Designing a minibinder for the arginine-rich face of a ribonuclease P protein

The chemical problem at this site was one of charge mixed with grease. The target was the ribonuclease P protein component from Actinomycetota, possibly a single domain of it, which helps the enzyme's RNA subunit trim precursor tRNA. The chosen surface combined a loop and short helix near the start of the chain (M1 to R9) with a helix running from S80 to R91. Arginines crowded both parts: R5, R7, R9, R85, R88 and R91. Among them lay small nonpolar patches at M1, P3, A4 and V81, and the polar ring of H84. A binder therefore had to answer many positive charges and still find something to pack against.

Every structure, contact and ranking in these notes was calculated by computer; none was measured in a laboratory.

Target sequence: MLPARFRLRDSEQIANTVRRGSRVGRRYLVVHYLPASARTSILSDMSEETGSSTTASAGEVRTHTPPQVGLTISKSVGGSVVRHRVARKLRHVVAGHVEQLPDGCSMVVRALPNAASATSSELDNDLIVLLSRVTPCG

Starting design sequence: DEEREEYEDELADVEQERDNYLDRRIDRKEAAGEPVTARDERIFDRAYDRYERAESRIYERARRARD

Structure prediction before any mutation:
Amino acid sequence: MLPARFRLRDSEQIANTVRRGSRVGRRYLVVHYLPASARTSILSDMSEETGSSTTASAGEVRTHTPPQVGLTISKSVGGSVVRHRVARKLRHVVAGHVEQLPDGCSMVVRALPNAASATSSELDNDLIVLLSRVTPCG
Amino acid sequence: DEEREEYEDELADVEQERDNYLDRRIDRKEAAGEPVTARDERIFDRAYDRYERAESRIYERARRARD
Repeated sequence: MLPARFRLRDSEQIANTVRRGSRVGRRYLVVHYLPASARTSILSDMSEETGSSTTASAGEVRTHTPPQVGLTISKSVGGSVVRHRVARKLRHVVAGHVEQLPDGCSMVVRALPNAASATSSELDNDLIVLLSRVTPCG
Repeated sequence: DEEREEYEDELADVEQERDNYLDRRIDRKEAAGEPVTARDERIFDRAYDRYERAESRIYERARRARD
């Protein structure tokens, strides 16, 4: 299971990652990846403009923040039962990779319609390739 | 930051309870070889709707606490 400390749940942050992140796709999955440096820019944009107690804000994202991963399932995958099954598989698969992600990043993994018939191994193979394309080579 | 962590933990708990409930149902059906029915879809839809309403209430409460 994907531990809660790695889970990105806020719809606004998910939307920001989708819009501003690097987008790569394969047969079963799409990944949107936003590195820590780009997340700092997003947080600066969200700063209050008042000069009150926020004038000294660092605008700094803590680089020790664990990776934040959001999971979305396209409605075209199927009905609620099928989408739930895919989400369960995807949470398990992502949990195997989350420790490889840099601190401070955010990522959204979206299941495509073909994921409805995919095994956990097939999802994992896609994720491996997608991560190699968006994260720094280590 | 502490209040953000508290409501995210609450959301995680509510989501986990939803998922445990639904997982038990789907696992039982798969073990028995039974097909998914329209009633199953309705049960799953309702569970997700319940979570979304709880999510909205939790976020609203957290926003007010930022005063």

The starting design was a 67-residue minibinder with two helices joined by a loop. In its model, helix 1 set acids against the target's arginines: E15 against R7 and R9, D19 against R91, D27 against R88, and E30 against R85. Binder residues I26, V36 and F44 covered target V81, while D19, L22, F44 and Y48 packed on target H84. This was the first working design. Each candidate below carried two or three swaps and was judged against the working design of the moment.

The first candidate combined E55V and Y59F, both on helix 2. It brought no meaningful change in predicted affinity, and the working design stayed as it was. E55 had only grazed target R9, and V55 had no lasting contact. Y59 had brushed R9 and D10, and F59 still brushed R9. Swaps at such lightly used positions probably had little to disturb.

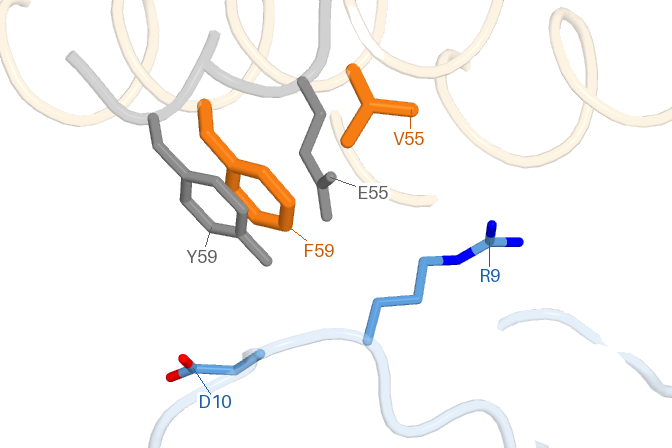
Close-up of Y59F and E55V near target residues R9 and D10, with the old side chains gray, the new ones orange and the target blue. Each close-up shows one of several predicted models, with close polar atoms joined by dashes; the description keeps to bonds found in a majority of the models.

The next candidate paired Q16R on helix 1 with F44V on helix 2. The result was a predicted loss, so neither swap was kept. R16 packed on target M1, where Q16 had made only slight contact. V44 still packed on S80 and V81 but no longer reached H84, and binder D27 lost its salt bridge with R88. An added positive charge facing an arginine-rich target may have hurt, but the pair was not separated.

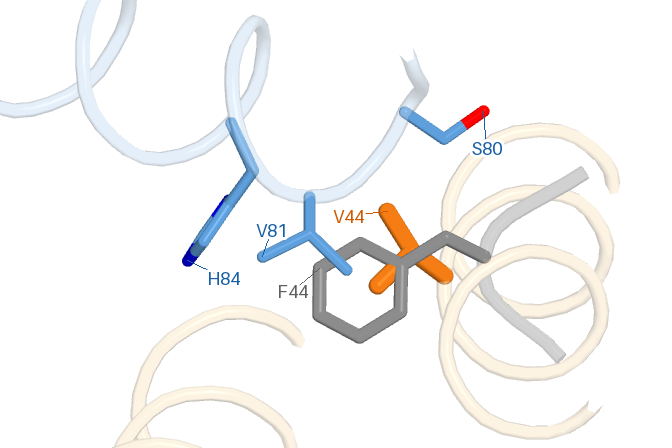
Close-up of F44V beside target residues S80, V81 and H84.

A12E and Q16L came next, both on helix 1. The modelled interface came out level with the working design, which was retained. E12 packed on M1, P3 and A4 and hydrogen-bonded to the backbone of A4, whereas A12 had only skimmed A4 and R9. L16 held no lasting contact. Elsewhere, D27 again lost its salt bridge with R88. The new contacts and the lost one may have offset each other.

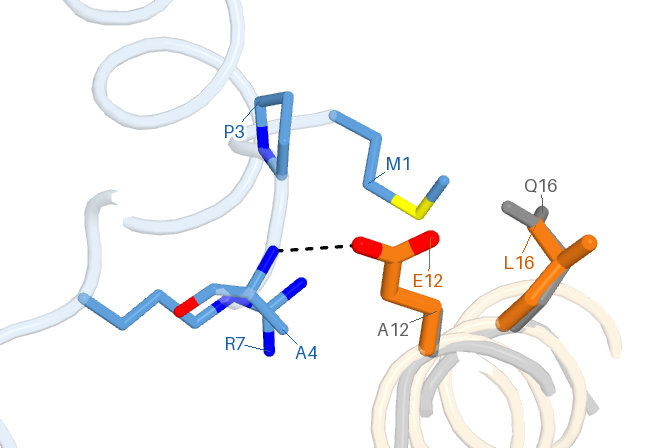
Close-up of A12E and Q16L with target residues M1, P3, A4 and R7, the old binder laid onto the new pose.

Another candidate made two helix 1 swaps, R4Q and L11Y. Predicted affinity dropped sharply, and the working design was unchanged. R4 had no steady contact before or after, and residue 11 merely grazed R9 in both forms. The whole pose shifted, however: D19 no longer packed on H84, and I58 and Y59 settled on target residues outside the original site. The larger, more polar tyrosine may have contributed to the shift, but the contacts do not show which swap caused it.

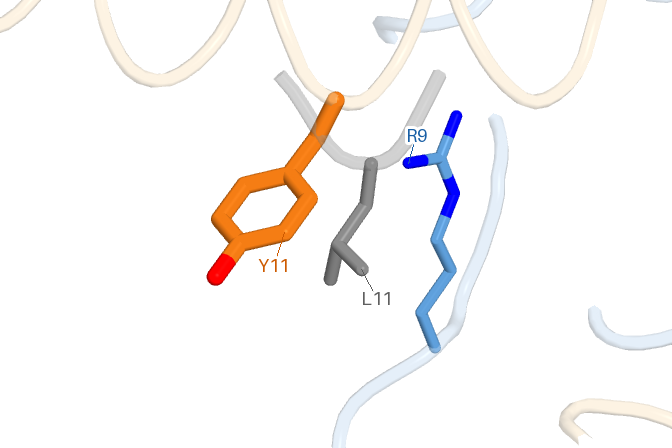
Close-up of L11Y near target residue R9.

Then came D27Y on helix 1, V36M in the loop and E41D on helix 2. By the score this candidate was far inferior, and all three swaps were dropped. D27 had paired with R88, V36 had packed on V81, and E41 had packed on G79 and V81 while hydrogen-bonding to the backbone of S80 and V81. The model gave no trustworthy placement for the replacements, so their contacts could not be compared. Losing the negative charge of D27 was one plausible cost among three changes.

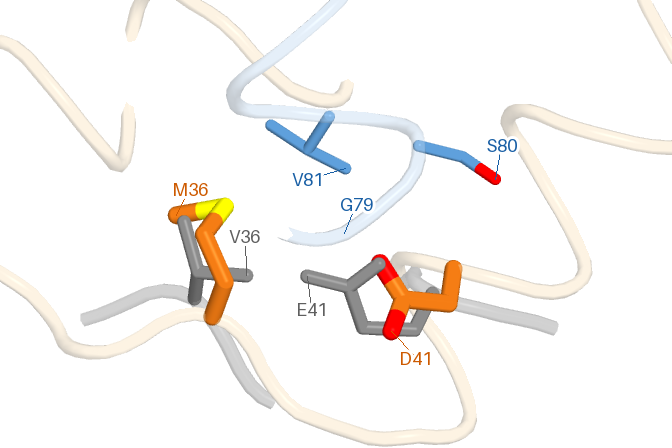
Close-up of E41D and V36M at target residues G79, S80 and V81.

The following candidate carried D19Y on helix 1 with F44Q and Y48F on helix 2. The modelled interface deteriorated badly, and the working design stood. D19 had paired with R91 and packed on H84; F44 had packed on S80, V81 and H84; Y48 had both packed on and hydrogen-bonded to H84. The new arrangement was too uncertain to read. D19Y removed a negative charge that had faced an arginine, which may have mattered, though the three effects could not be told apart.

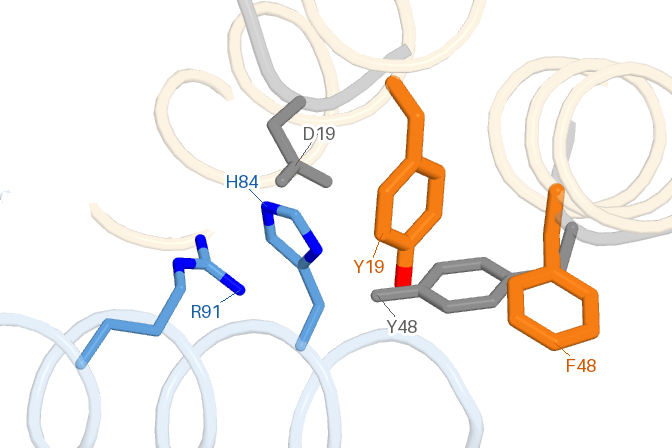
Close-up of Y48F and D19Y at target residues H84 and R91, the variant laid onto the earlier design's pose.

R4Q returned, now with D19E and D27L, all on helix 1. This was another large predicted loss, and nothing was carried forward. R4 had touched nothing steadily. D19E preserved the charge that had met R91 but lengthened the side chain, while D27L erased the charge that had met R88. With no dependable pose for the variant, the loss of charge at position 27 was a reasonable suspect, not a proven one.

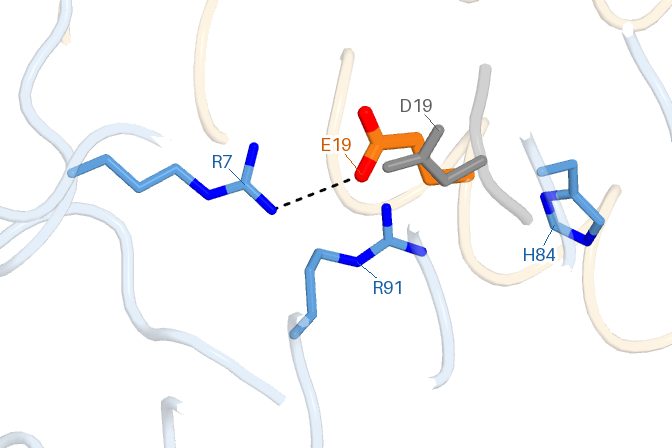
Close-up of D19E with target residues R7, H84 and R91.

The next three swaps also lay on helix 1: A12R, L22K and I26S. Predicted affinity decreased greatly, and the working design was kept. L22 had packed on H84, and I26 on V81 and R85; A12 had barely met A4 and R9. The variant's placement was unreliable. Two of the swaps added positive charge opposite a positive surface, and the third replaced a greasy side chain with a small polar one, so each was a possible source of the loss.

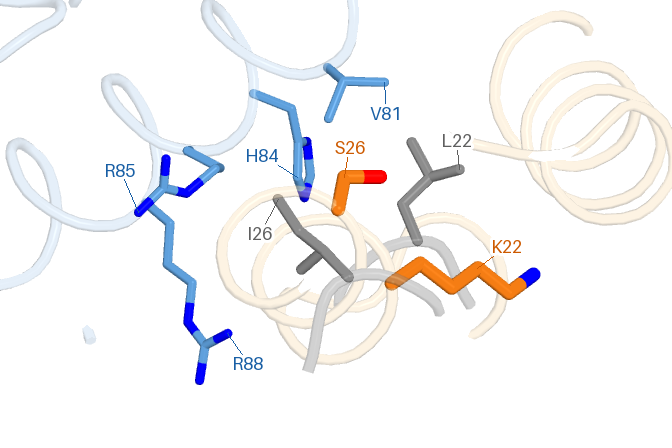
Close-up of I26S and L22K at target residues V81, H84, R85 and R88, the variant laid onto the earlier design's pose.

L22I on helix 1 was then tested with E41N on helix 2. The candidate proved much inferior by the score, and both swaps were set aside. L22 had packed on H84, and isoleucine is similarly nonpolar. E41, which had contacted G79, S80 and V81, gave up its negative charge and some length as asparagine. That made E41N the larger chemical change, but no reliable pose was available to confirm its share.

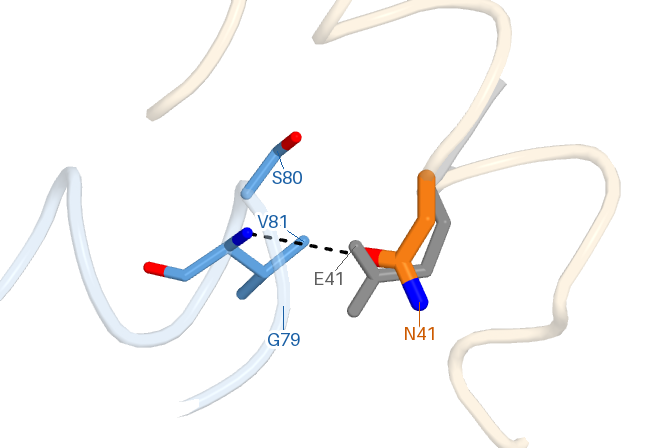
Close-up of E41N at target residues G79, S80 and V81.

A further helix 1 candidate joined E15L to D27G. It produced a severe predicted loss, leaving the working design in place. E15 had bridged to R7 and R9, and D27 to R88. Both replacements were uncharged, so the binder probably gave up attraction to several arginines at once, although the new contacts could not be modelled with confidence.

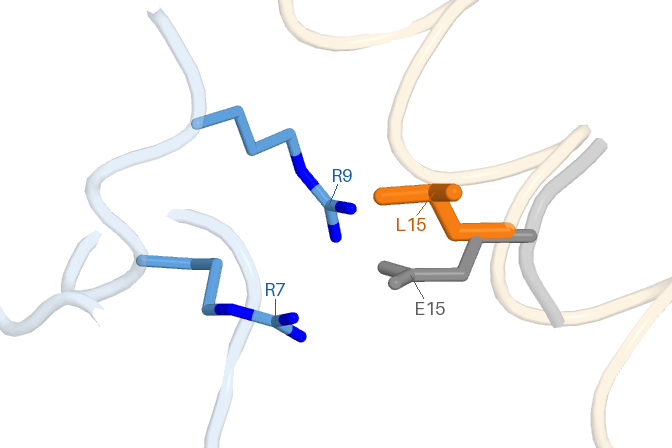
Close-up of E15L at target residues R7 and R9, the variant laid onto the earlier design's pose.

A12R appeared again, on helix 1, this time with D40E and Y48F on helix 2. The modelled interface was far poorer, and no swap was adopted. A12 and D40 had made only faint contacts, with A4 and R9 and with V81 respectively. Y48 had used its ring and its hydrogen bond at H84, and phenylalanine lacks the hydroxyl. That loss and the extra positive charge of R12 were both candidates for blame; the uncertain pose did not decide between them.

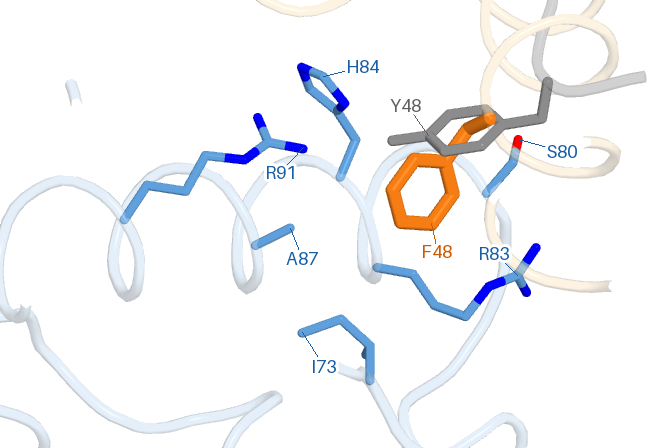
Close-up of Y48F with target residues S80, R83, H84 and R91 among those drawn.

Next, L22N on helix 1 was combined with D45W on helix 2. Predicted affinity fell heavily, and the working design did not change. L22 had supplied nonpolar packing on H84, and D45 had hydrogen-bonded to S80. Asparagine is polar, and tryptophan is bulky and uncharged, so each swap suited its old role poorly. Without a credible pose, their separate costs stayed unknown.

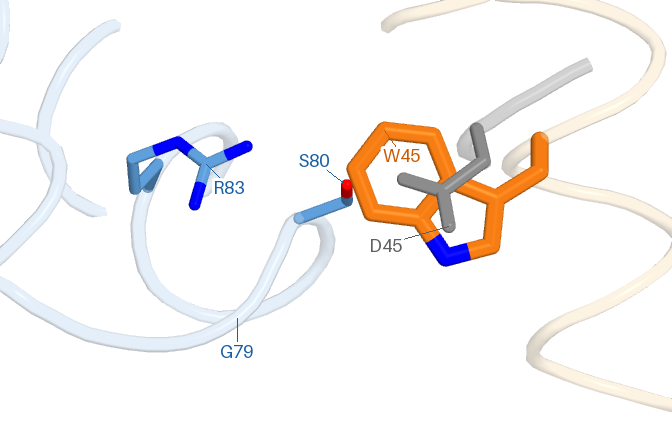
Close-up of D45W at target residues G79, S80 and R83, the variant laid onto the earlier design's pose.

D27W and E30Q followed, near the end of helix 1. The score placed this candidate well below the working design, which remained. D27 had paired with R88 and E30 with R85. Both swaps removed a negative charge, and losing that attraction was the simplest explanation, though the variant's own contacts could not be trusted.

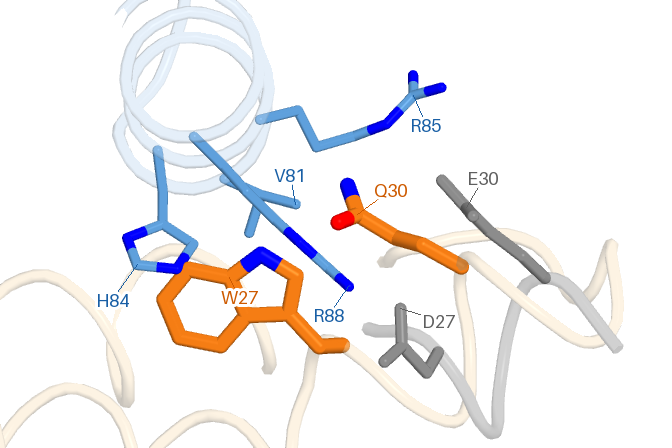
Close-up of D27W and E30Q at target residues V81, H84, R85 and R88, the variant laid onto the earlier design's pose.

The next helix 1 pair was A12D and I26L. It gave a predicted gain, and both swaps entered the working design. D12 formed a salt bridge with target R9, where A12 had only brushed A4 and R9. L26 kept its packing on R85 but no longer held V81 in this model. The new negative charge facing an arginine probably helped, although the effect of I26L was not isolated.

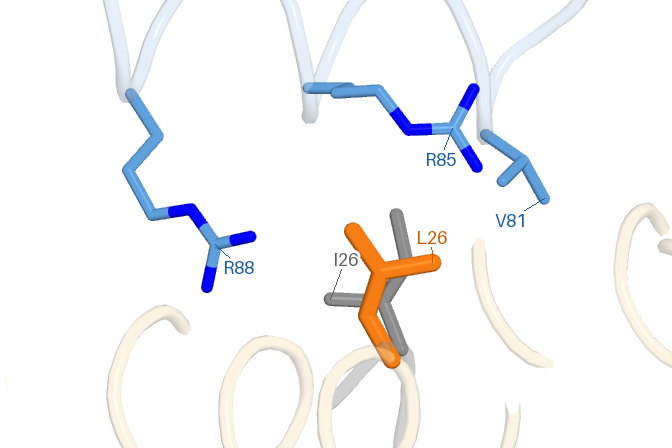
Close-up of I26L at target residues V81, R85 and R88.

From this new working design, D12A restored the original alanine, alongside E15Q, also on helix 1. Predicted affinity fell steeply, so D12 and E15 were both retained. A12 slipped back to a faint touch on R9. Q15 hydrogen-bonded to and packed on R9 but lost the salt bridges to R7 and R9, and binder Y51 lost its hydrogen bond to R9. Two negative charges had gone from one arginine-rich corner, a likely cause of the loss.

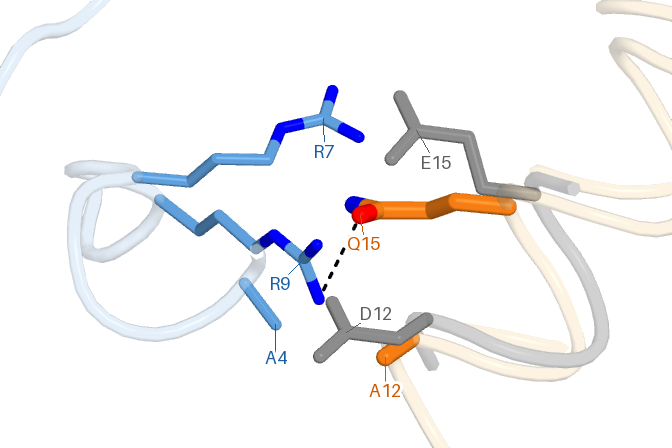
Close-up of E15Q and D12A at target residues A4, R7 and R9.

A three-swap candidate then brought E8Y and L22I on helix 1 together with F44V on helix 2. The modelled interface improved, and all three swaps joined the working design. Y8 packed on A4 and R5, where E8 had held no steady contact. I22 still packed on H84, and V44 kept S80 and V81 while releasing H84. The pose also moved: L11 now packed on A4, and D12 exchanged its salt bridge with R9 for packing on P3 and a hydrogen bond to the backbone of A4. The aromatic ring at position 8 probably added useful packing, but the credit belonged to the set.

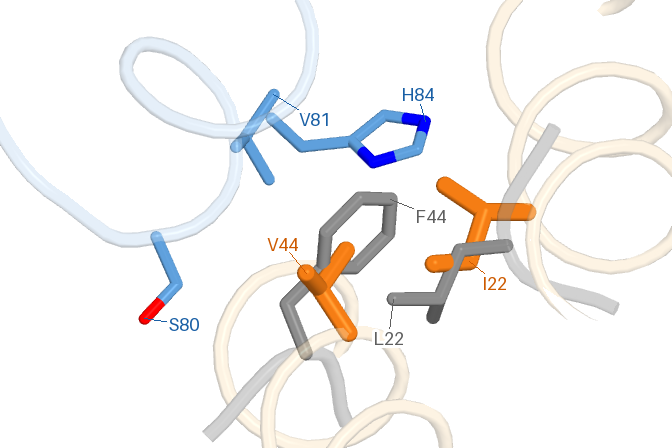
Close-up of F44V and L22I at target residues S80, V81 and H84.

D23Y on helix 1 and E55W on helix 2 were tried on that updated design. The outcome was a large predicted loss, and both acids stayed. D23 had hydrogen-bonded to H84 and bridged to R85 and R88; Y23 only packed on R88. E55 had bridged to R9, while W55 packed on I14, G70, T72 and V108 as the pose shifted. Two negative charges were lost, which probably weakened the match to the arginines.

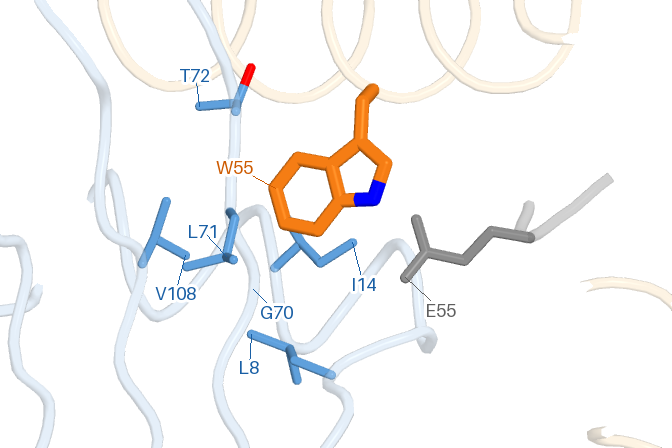
Close-up of E55W with target residues I14, G70, T72 and V108 among those drawn, the old binder laid onto the new pose.

L11H on helix 1 came with Y48Q on helix 2. This candidate was inferior by the score, a plain loss, and the working design kept L11 and Y48. L11 had packed on A4, whereas H11 packed on R9. Y48 had packed on and hydrogen-bonded to H84, but Q48 scarcely met it. Replacing a nonpolar side chain and an aromatic one with polar groups probably cost packing, in shares the pair could not reveal.

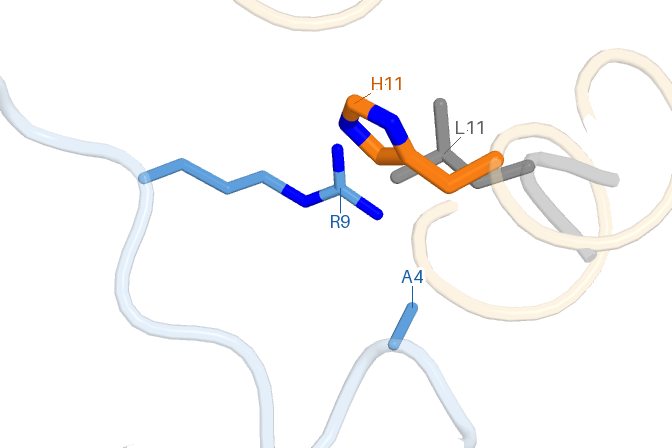
Close-up of L11H at target residues A4 and R9.

The best design overall was therefore the one carrying E8Y, A12D, L22I, I26L and F44V. It ranked far above the starting design in the predictions, with a confidently modelled interface.

Final design sequence: DEEREEYYDELDDVEQERDNYIDRRLDRKEAAGEPVTARDERIVDRAYDRYERAESRIYERARRARD

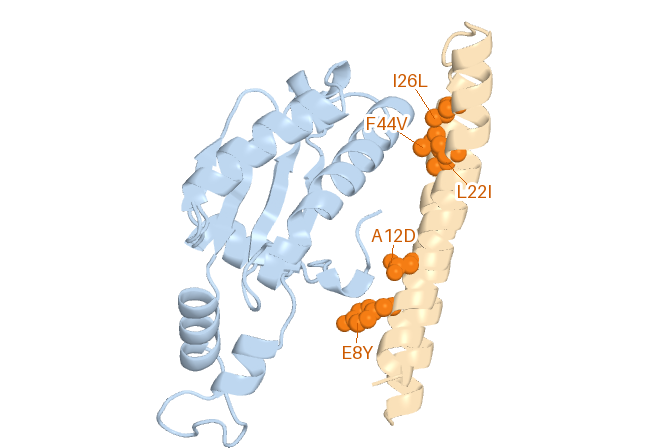
The whole final complex, with the target in pale blue, the binder in pale orange, and the side chains that differ from the start as orange spheres.

What this target wanted, as far as the predictions went, was a negatively charged helix 1 with nonpolar residues placed between its acids. In the final model, E15, D19, D23, D27 and E30 faced R7, R85, R88 and R91. Every candidate that removed charge at one of these positions ranked far worse, though always with another swap alongside. Even the charge-preserving D19E sat in a losing candidate, so length may matter too. Position 12 favored aspartate: it arrived in a gain, and its reversal, made together with E15Q, came with a large loss.

Between the acids, the predictions favored nonpolar side chains at positions 11, 22 and 26, against A4, H84, V81 and R85. Isoleucine at 22 appeared in both a losing and a winning candidate, so its partners or the surrounding design mattered. Tyrosine at 8 was favored for packing on A4 and R5, as part of a winning set.

On helix 2, the safest reading was to keep E41 and D45 for the S80 region, and Y48 for H84. Valine at 44 also depended on context, losing in one combination and winning in another, while polar glutamine there appeared only in a poor candidate. E55 tolerated valine in the starting design, but tryptophan came with a large loss later, when E55 was bridging to R9.

The predictions advised against added positive charge on the binding face, against uncharged replacements for the acids that met arginines, and against polar swaps at the nonpolar contacts. Because nearly every lesson came from combined swaps, each would be best tested next as a single change.